# Fitting a minibinder to a YHS domain-containing protein

The site on this YHS domain-containing protein poses a problem of mixed chemistry. Valine and phenylalanine side chains form a nonpolar helical patch beside acidic and basic residues, so a binder has to cover the patch while accommodating the charges. All structures and binding effects described here are computed predictions rather than measurements.

Target sequence: MLDSGRSVSQARPFRAAILALALALGPAAAGAAQDYGLTTQRVVVDPLSGIALFGYDPVAYFVDGKPVPGSPDHEWRWSGATWRFASAANKAEFQRAPESFAPAYGGYDADAVLRRSPVAADPSVFAVRDERLFLFRSPEARDAFFATGGPAAADQIWPGLLAELSP

Starting 82-residue minibinder: MARMEYVFKVRSGNVLRLGVRDVETGEVYFLAVKKEELPEEVVADVETPEGRKRFRVYLRRSKKPPDPKRGPSPDVEDVELL

This is the structural model for those sequences.
């Protein structure tokens, strides 16, 4: 079995946007003309820049088994977010199959989805499991998620949660 | 010499996308094979600045139960640069 389930993650400070993870939601988004960085759609973004995943390269999680910063020289807008890549090759691969490489559940903490709670994840805390990228706020959340069969449950919950987040 | 290392796979529609790495140079190639070409071996071509490279991908039926919503994902047994 050649499963690249590299779930090793490290709590490293993210140097680029120290900004909080996306201020993903308030139910009080109130139809205001402009919700800065608050994307209630499919992808968590930095509210000031619109950049997904704190600018980390989503393909690199699969290729390198670790978080790798993307470059502003390799960007692509997709699903309401700006994605950065460490190389032109990674960008091109993402463009061929963006849904396959993008983090599950919009990039929220996957364990928190089980409680219908849109919680920002730490891009250095991840798992690639069964050909999917999952992000978590902490290693403890990651361990709990997989210990309880979390993907099957979160897959059931996420569409309803997503609908609540993007009216 | 078999100098390729399988790194990852993802499903994308009827296509299985693969990453393979040249063990000596570290260079990564992204391959695509159609799932309906299972079960044993398929050929994948990739265009590079140095020309087309051709790979043989050895697949086998996954031992995991298939995901009913995402379909089968064969195991990659080996990859060979032709």
């Amino acid at each position: 079995m050649l499963d690249s389930g590299r779930s090793v993650s490290q709590a490293r400070p993210f140097r680029a946007a120290i900004l909080a993870l996306a201020l993903a939601l308030g139910p009080a988004a109130a139809g205001a003309a402009q919700d800065y960085g608050l994307t209630t759609q499919r992808v968590v973004v930095d509210p000031l820049s619109g950049i997904a995943l704190f600018g980390y390269d989503p393909v690199a999680y699969f290729v390198d088994g670790k978080p790798v910063p993307g470059s502003p020289d390799h960007e692509w807008r997709w699903s309401g977010a700006t994605w950065r890549f460490a190389s032109a090759a990674n960008k091109a691969e993402f463009q061929r199959a963006p849904e396959s490489f993008a983090p599950a559940y919009g990039g929220y903490d996957a364990d928190a989805v089980l409680r219908r709670s849109p919680v920002a994840a730490d891009p250095s805390v991840f798992a690639v499991r069964d050909e999917r990228l999952f992000l978590f706020r902490s290693p403890e959340a990651r361990d709990a998620f997989f210990a309880t069969g979390g993907p099957a449950a979160a897959d059931q919950i996420w569409p309803g949660l997503l609908a609540e987040l993007s009216p | 010499m078999a100098r390729m290392e399988y790194v990852f796979k993802v499903r994308s529609g009827n296509v299985l996308r693969l990453g393979v790495r040249d063990v000596e140079t570290g260079e990564v190639y992204f391959l695509a094979v159609k799932k309906e070409e299972l079960p044993e071996e398929v050929v994948a071509d990739v265009e590079t600045p140095e020309g087309r490279k051709r790979f043989r991908v050895y697949l086998r039926r996954s031992k995991k139960p298939p995901d009913p919503k995402r379909g089968p994902s064969p195991d990659v047994e080996d990859v060979e640069l032709l």

Target residues are always labeled as such; all others belong to the binder. Initially, V7, F8, V10, V28 and F30 cover the patch formed by target V59, F62, V63 and F101. K9, R11 and R70 pair with the acidic loop at target D130 and E131, while R17 pairs with target E93. Each step modifies the working design, the best sequence so far.

## Step 1: M4I and V15K

M4 in strand 1 and V15 in strand 2 have no persistent target contact. The predicted effect of M4I with V15K is to improve binding over the starting design. Neither new side chain engages the target steadily, so contacts do not explain the gain. Both substitutions are kept.

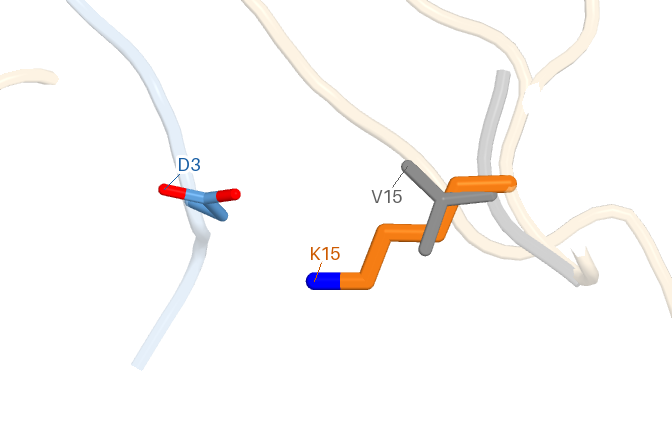
V15K near target D3, with the old binder overlaid on the new pose, the old side chain gray, the new one orange and the target blue. Each close-up shows one of several predicted models, with close polar atoms joined by dashes; a bond that most other predictions lack is treated as absent in the text.

## Step 2: R17Y and L31D

R17 in strand 2 forms salt bridges with target D3 and E93 and lies against target R96; L31 in strand 3 grazes target D3. The variant is likely to bind far less avidly than the working design. No reliable pose emerges. Losing arginine's charge pairing may contribute, but cannot be separated from the effect of L31D.

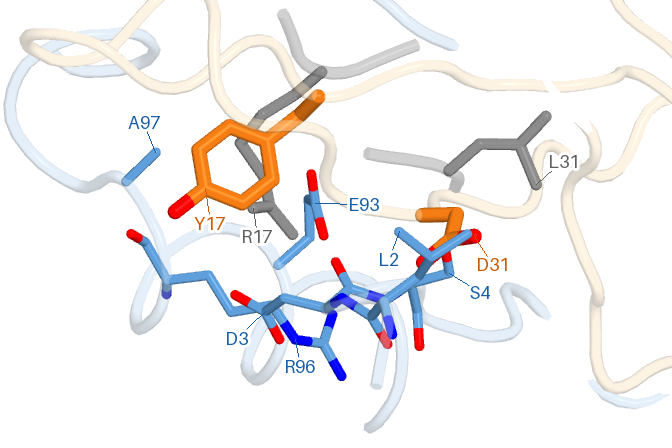
R17Y and L31D overlaid on the earlier pose, with target D3, E93 and R96.

## Step 3: D45Q

D45 in strand 4 only brushes target L2. For D45Q, the prediction is greatly weakened binding relative to the working design. The variant cannot be placed with confidence. Glutamine removes a negative charge, which may matter more than that faint contact suggests.

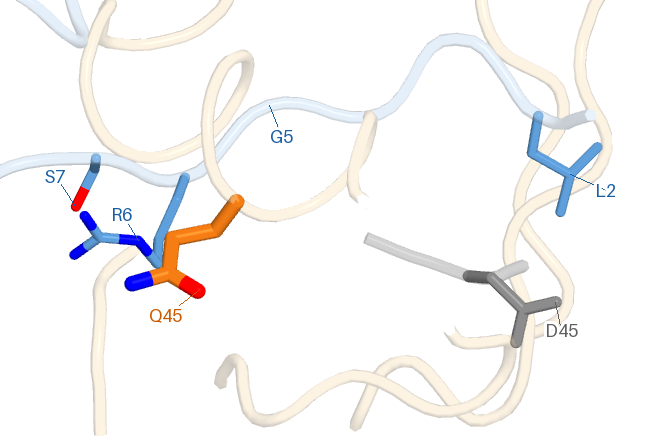
D45Q superimposed on the earlier pose, with target L2, G5, R6 and S7.

## Step 4: A44K

Neighboring A44 also makes glancing contact with target L2. When A44K is modeled, the complex is strongly destabilized. Its geometry is uncertain, although a long, charged side chain may fit poorly where a methyl group sufficed.

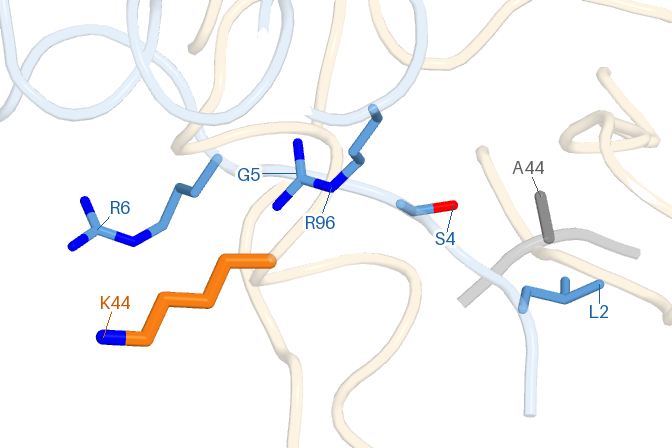
A44K placed on the earlier pose, with target L2, R6 and R96.

## Step 5: F30L and V46L

F30 in strand 3 rests against target G5, V59, V63, A89, N90 and E93, while V46 in strand 4 meets target S4. The expected effect of the two leucines is to reduce binding sharply. No dependable pose results. Leucine may cover the helical surface less fully than an aromatic ring, though V46L could share responsibility.

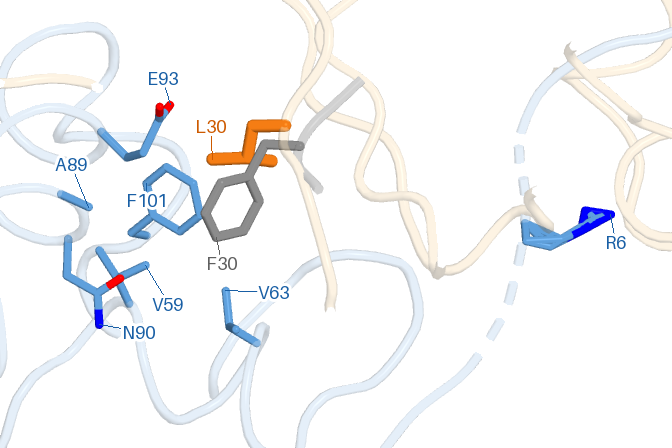
F30L with target V59, V63, A89, N90 and E93.

## Step 6: K63D and D78K

These substitutions reverse the charges of K63 in a loop and D78 in strand 6, neither in steady contact with the target. The variant is predicted to bind more avidly than the working design. The new residues find no lasting partners, and F30 loses contact with target N90, leaving the gain unexplained. Both substitutions carry forward.

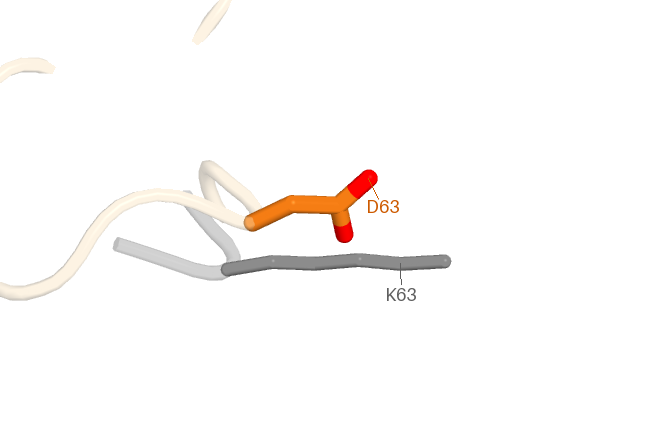
K63D, with no target residue near enough to draw.

## Step 7: L38V

Loop residue L38 has no regular partner on the target. For L38V, the computed verdict is improved binding relative to the working design. Valine also lacks a partner, but the pose shifts, so the shorter side chain may act indirectly through the binder's own packing. L38V joins the working design.

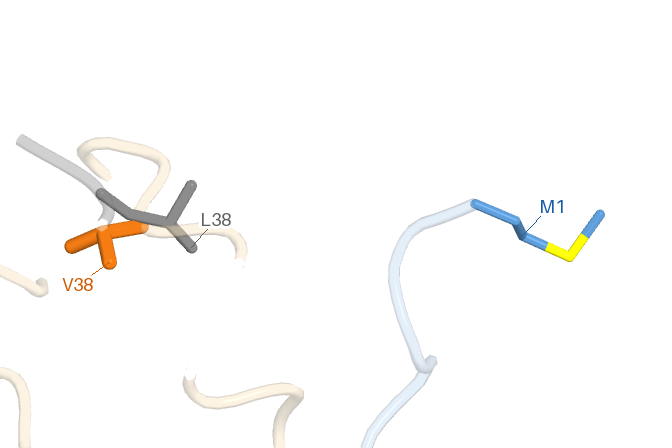
L38V with target M1.

## Step 8: R17Y and E50D

R17 pairs with target E93 and lies against the like-charged target R96; loop residue E50 has no steady contact. When R17Y and E50D are modeled together, the complex is greatly destabilized. Y17 meets target R96 and A97 but forms no salt bridge. The pose shifts, breaking a bridge that the working design has acquired between R21 and target D64. Lost charge pairing is a plausible cause, although E50D may contribute.

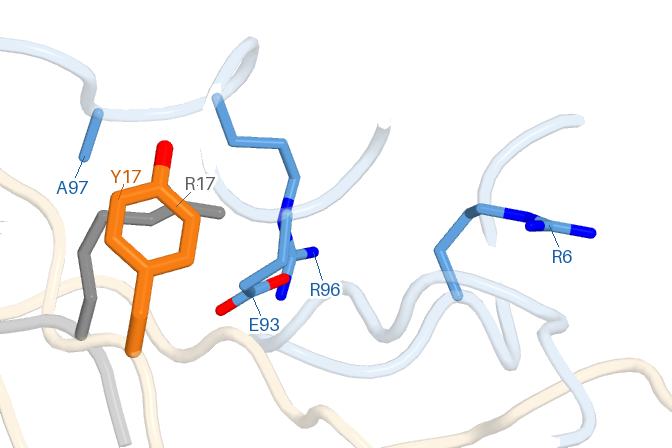
R17Y with target R6, E93, R96 and A97.

## Step 9: R17H

Here R17, the partner of target E93, changes alone. What R17H is predicted to do to binding is reduce it. Histidine hydrogen-bonds to target E93 and touches target R96 and A97. In the shifted pose, S12 reaches target A97, but R11 no longer rests against target E131 and R21 loses its bridge to target D64. A mostly neutral ring apparently cannot replace arginine's reach and charge, even though it should ease repulsion from target R96.

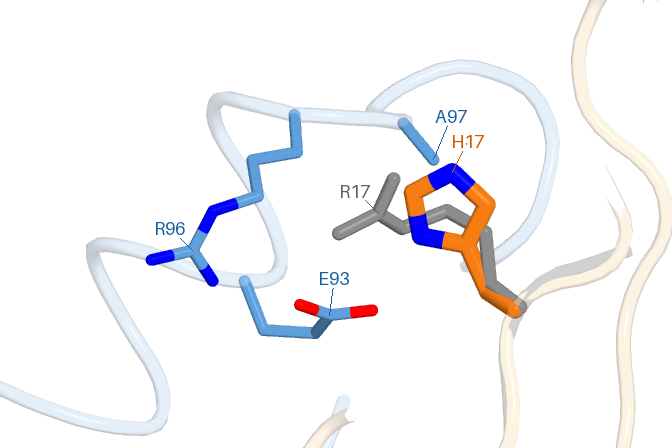
R17H with target E93, R96 and A97, the old binder overlaid on the new pose.

## Step 10: A32N

A32 in strand 3 makes no sustained target contact. The A32N variant is expected to bind far less avidly than the working design. Asparagine gains no partner, while the binder shifts, losing R11's packing against target E131 and R21's bridge to target D64. The larger, polar side chain may disturb how the sheet is seated.

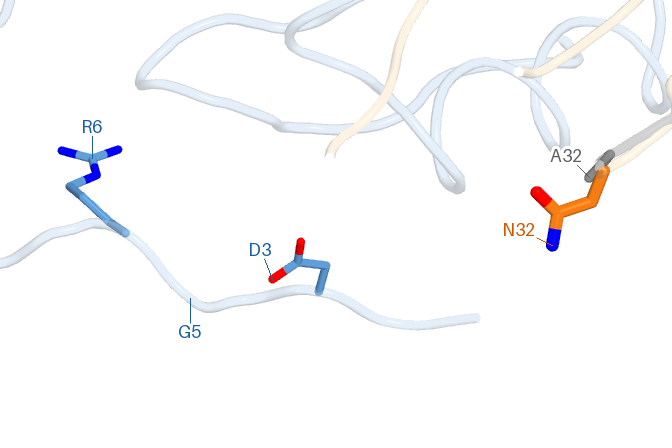
A32N with target D3, G5 and R6.

## Step 11: K9F and R21N

K9 in strand 1 forms a salt bridge with target E131. R21 in strand 2 pairs with target D64 and hydrogen-bonds to the backbone of target V63. For this variant, the prediction is much weaker binding than the working design's. There is no trustworthy pose. Each substitution removes a positive charge facing an acid, a likely cost that cannot be apportioned between them.

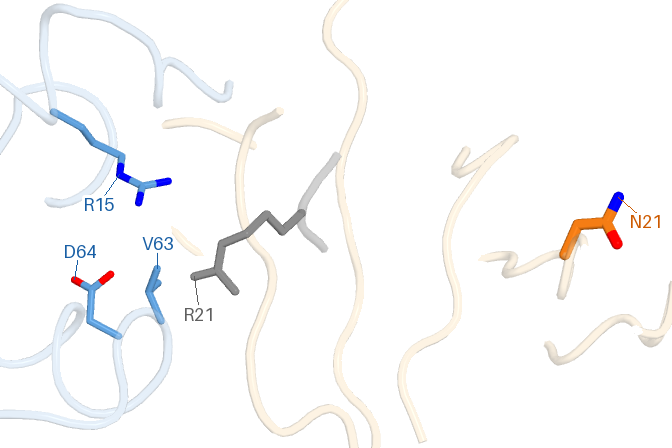
R21N overlaid on the earlier pose, with target R15, V63 and D64.

## Step 12: D45K

In the current working design, D45 has no steady target contact. When D45K is modeled, the complex is severely destabilized. Lysine finds no partner, and the binder adopts a different pose. Together with D45Q, this suggests that aspartate supports the binder's structure or local charge balance, although the contacts establish no mechanism.

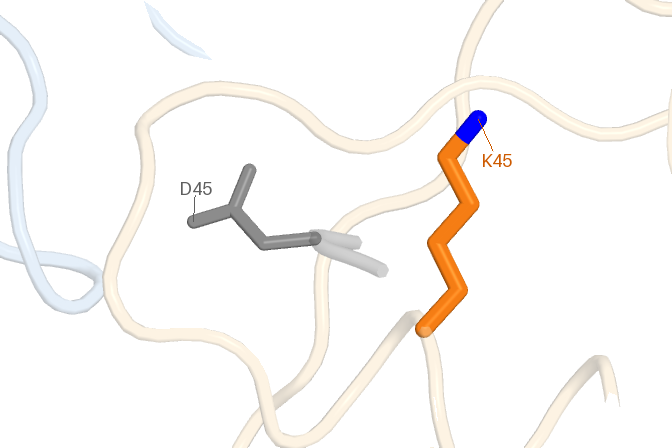
D45K, with the old binder overlaid on the new pose and no target residue close enough to show.

## Step 13: F30P and P49E

F30 now spans target V59, V63, A89, N90 and E93, whereas loop residue P49 has no lasting contact. The predicted effect of the pair is to reduce binding greatly. P30 only skims target E93 and R96. As the pose shifts, R11 loses its backbone hydrogen bond and packing with target E131, and R17 its bridge to target E93. Proline removes the aromatic surface and probably distorts the strand, but P49E may also matter.

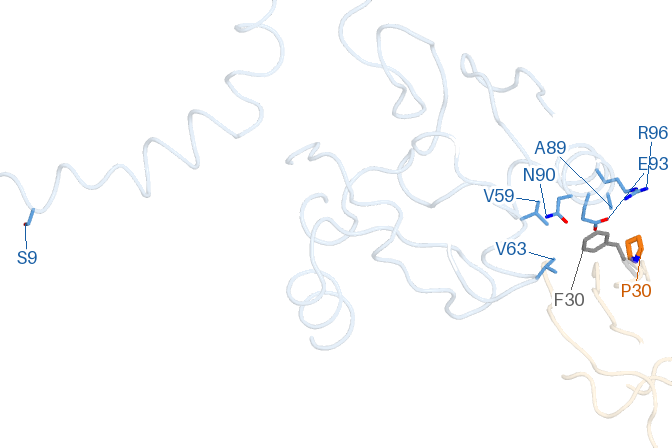
F30P with target V59, V63, E93 and R96.

## Step 14: F8Y and V10K

In strand 1, F8 contacts target F62, V63 and F101, and V10 contacts target F62, S100 and F101. The variant is predicted to bind far less avidly than the working design. In a different pose, Y8 retains only target F101 and K10 lies against target E131. A hydroxyl and a charge probably suit the nonpolar patch poorly, though neither is tested alone.

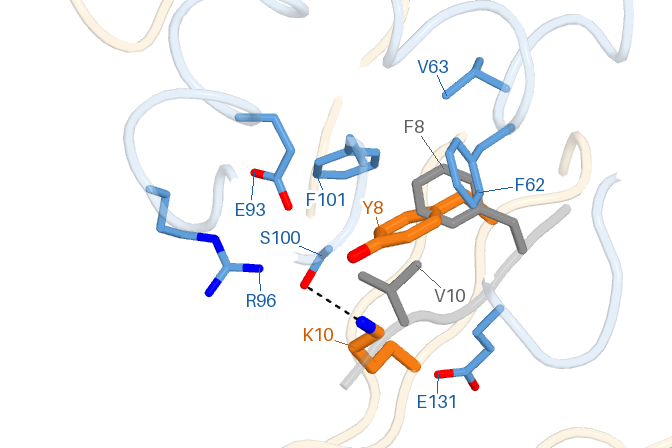
F8Y and V10K with target F62, V63, S100, F101 and E131.

## Step 15: E50F

E50 sits in a loop without a steady target partner. For E50F, the computed verdict is weakened binding relative to the working design. Phenylalanine makes no persistent contact either, so the interface offers no explanation.

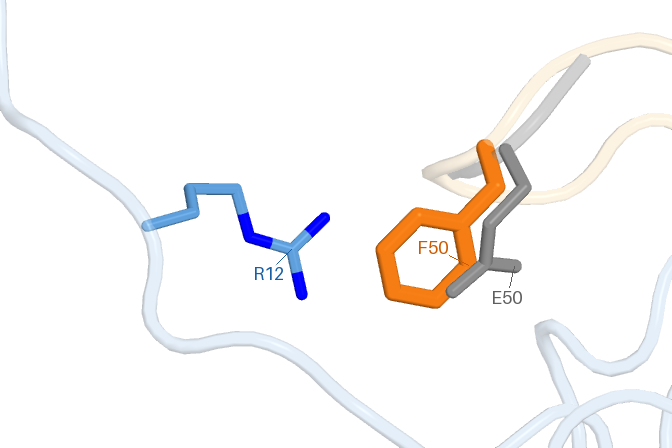
E50F with target R12.

## Step 16: V46I and P49V

Neither V46 in strand 4 nor P49 in the nearby loop now engages the target consistently. When V46I and P49V are modeled, the complex is strongly destabilized. The binder cannot be positioned reliably. Extra bulk at position 46 or lost proline rigidity might alter its shape, but neither effect is isolated.

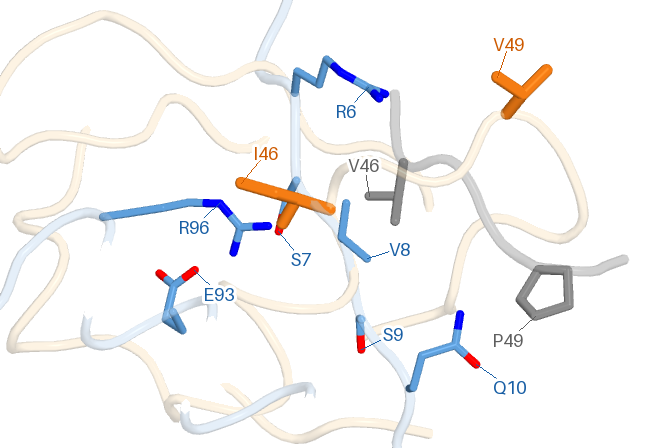
V46I and P49V overlaid on the earlier pose, with target R6 through Q10, E93 and R96.

## What the target asks of a binder

The best design is the one from step 7, carrying M4I, V15K, L38V, K63D and D78K. It is predicted to bind far better than the start, with a confidently modeled interface.

Final sequence: MARIEYVFKVRSGNKLRLGVRDVETGEVYFLAVKKEEVPEEVVADVETPEGRKRFRVYLRRSDKPPDPKRGPSPDVEKVELL

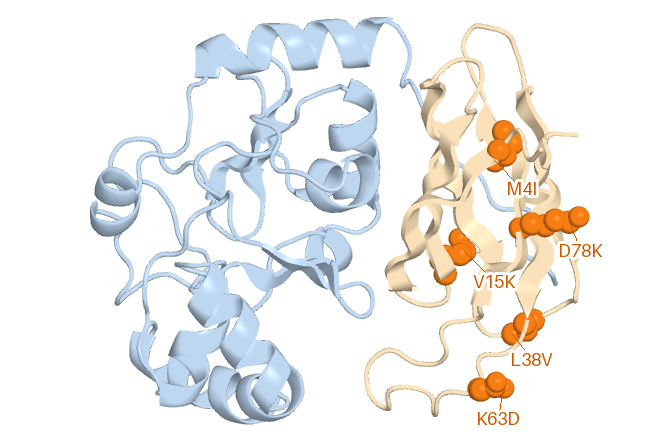
The final complex, with the target pale blue, the binder pale orange and side chains that differ from the start as orange spheres.

The predictions favor a nonpolar center, with phenylalanines at positions 8 and 30 and valines at 7, 10 and 28 covering target V59, F62, V63 and F101. Around it, they favor long, positive side chains: K9, R11 and R70 at the loop bearing target D130 and E131, R17 at target E93, and R21 at target D64. Hydrogen bonds from R11 and S73 complete the interface. Among these positions, only 17 is tested alone.

The modeled gains all come from outside this contact set, yet such positions are not freely replaceable: the predictions also favor retaining A32, A44, D45 and E50. They argue against variants that put polar groups on the nonpolar patch, give up the ring at position 30, or remove positive charges facing the target's acids.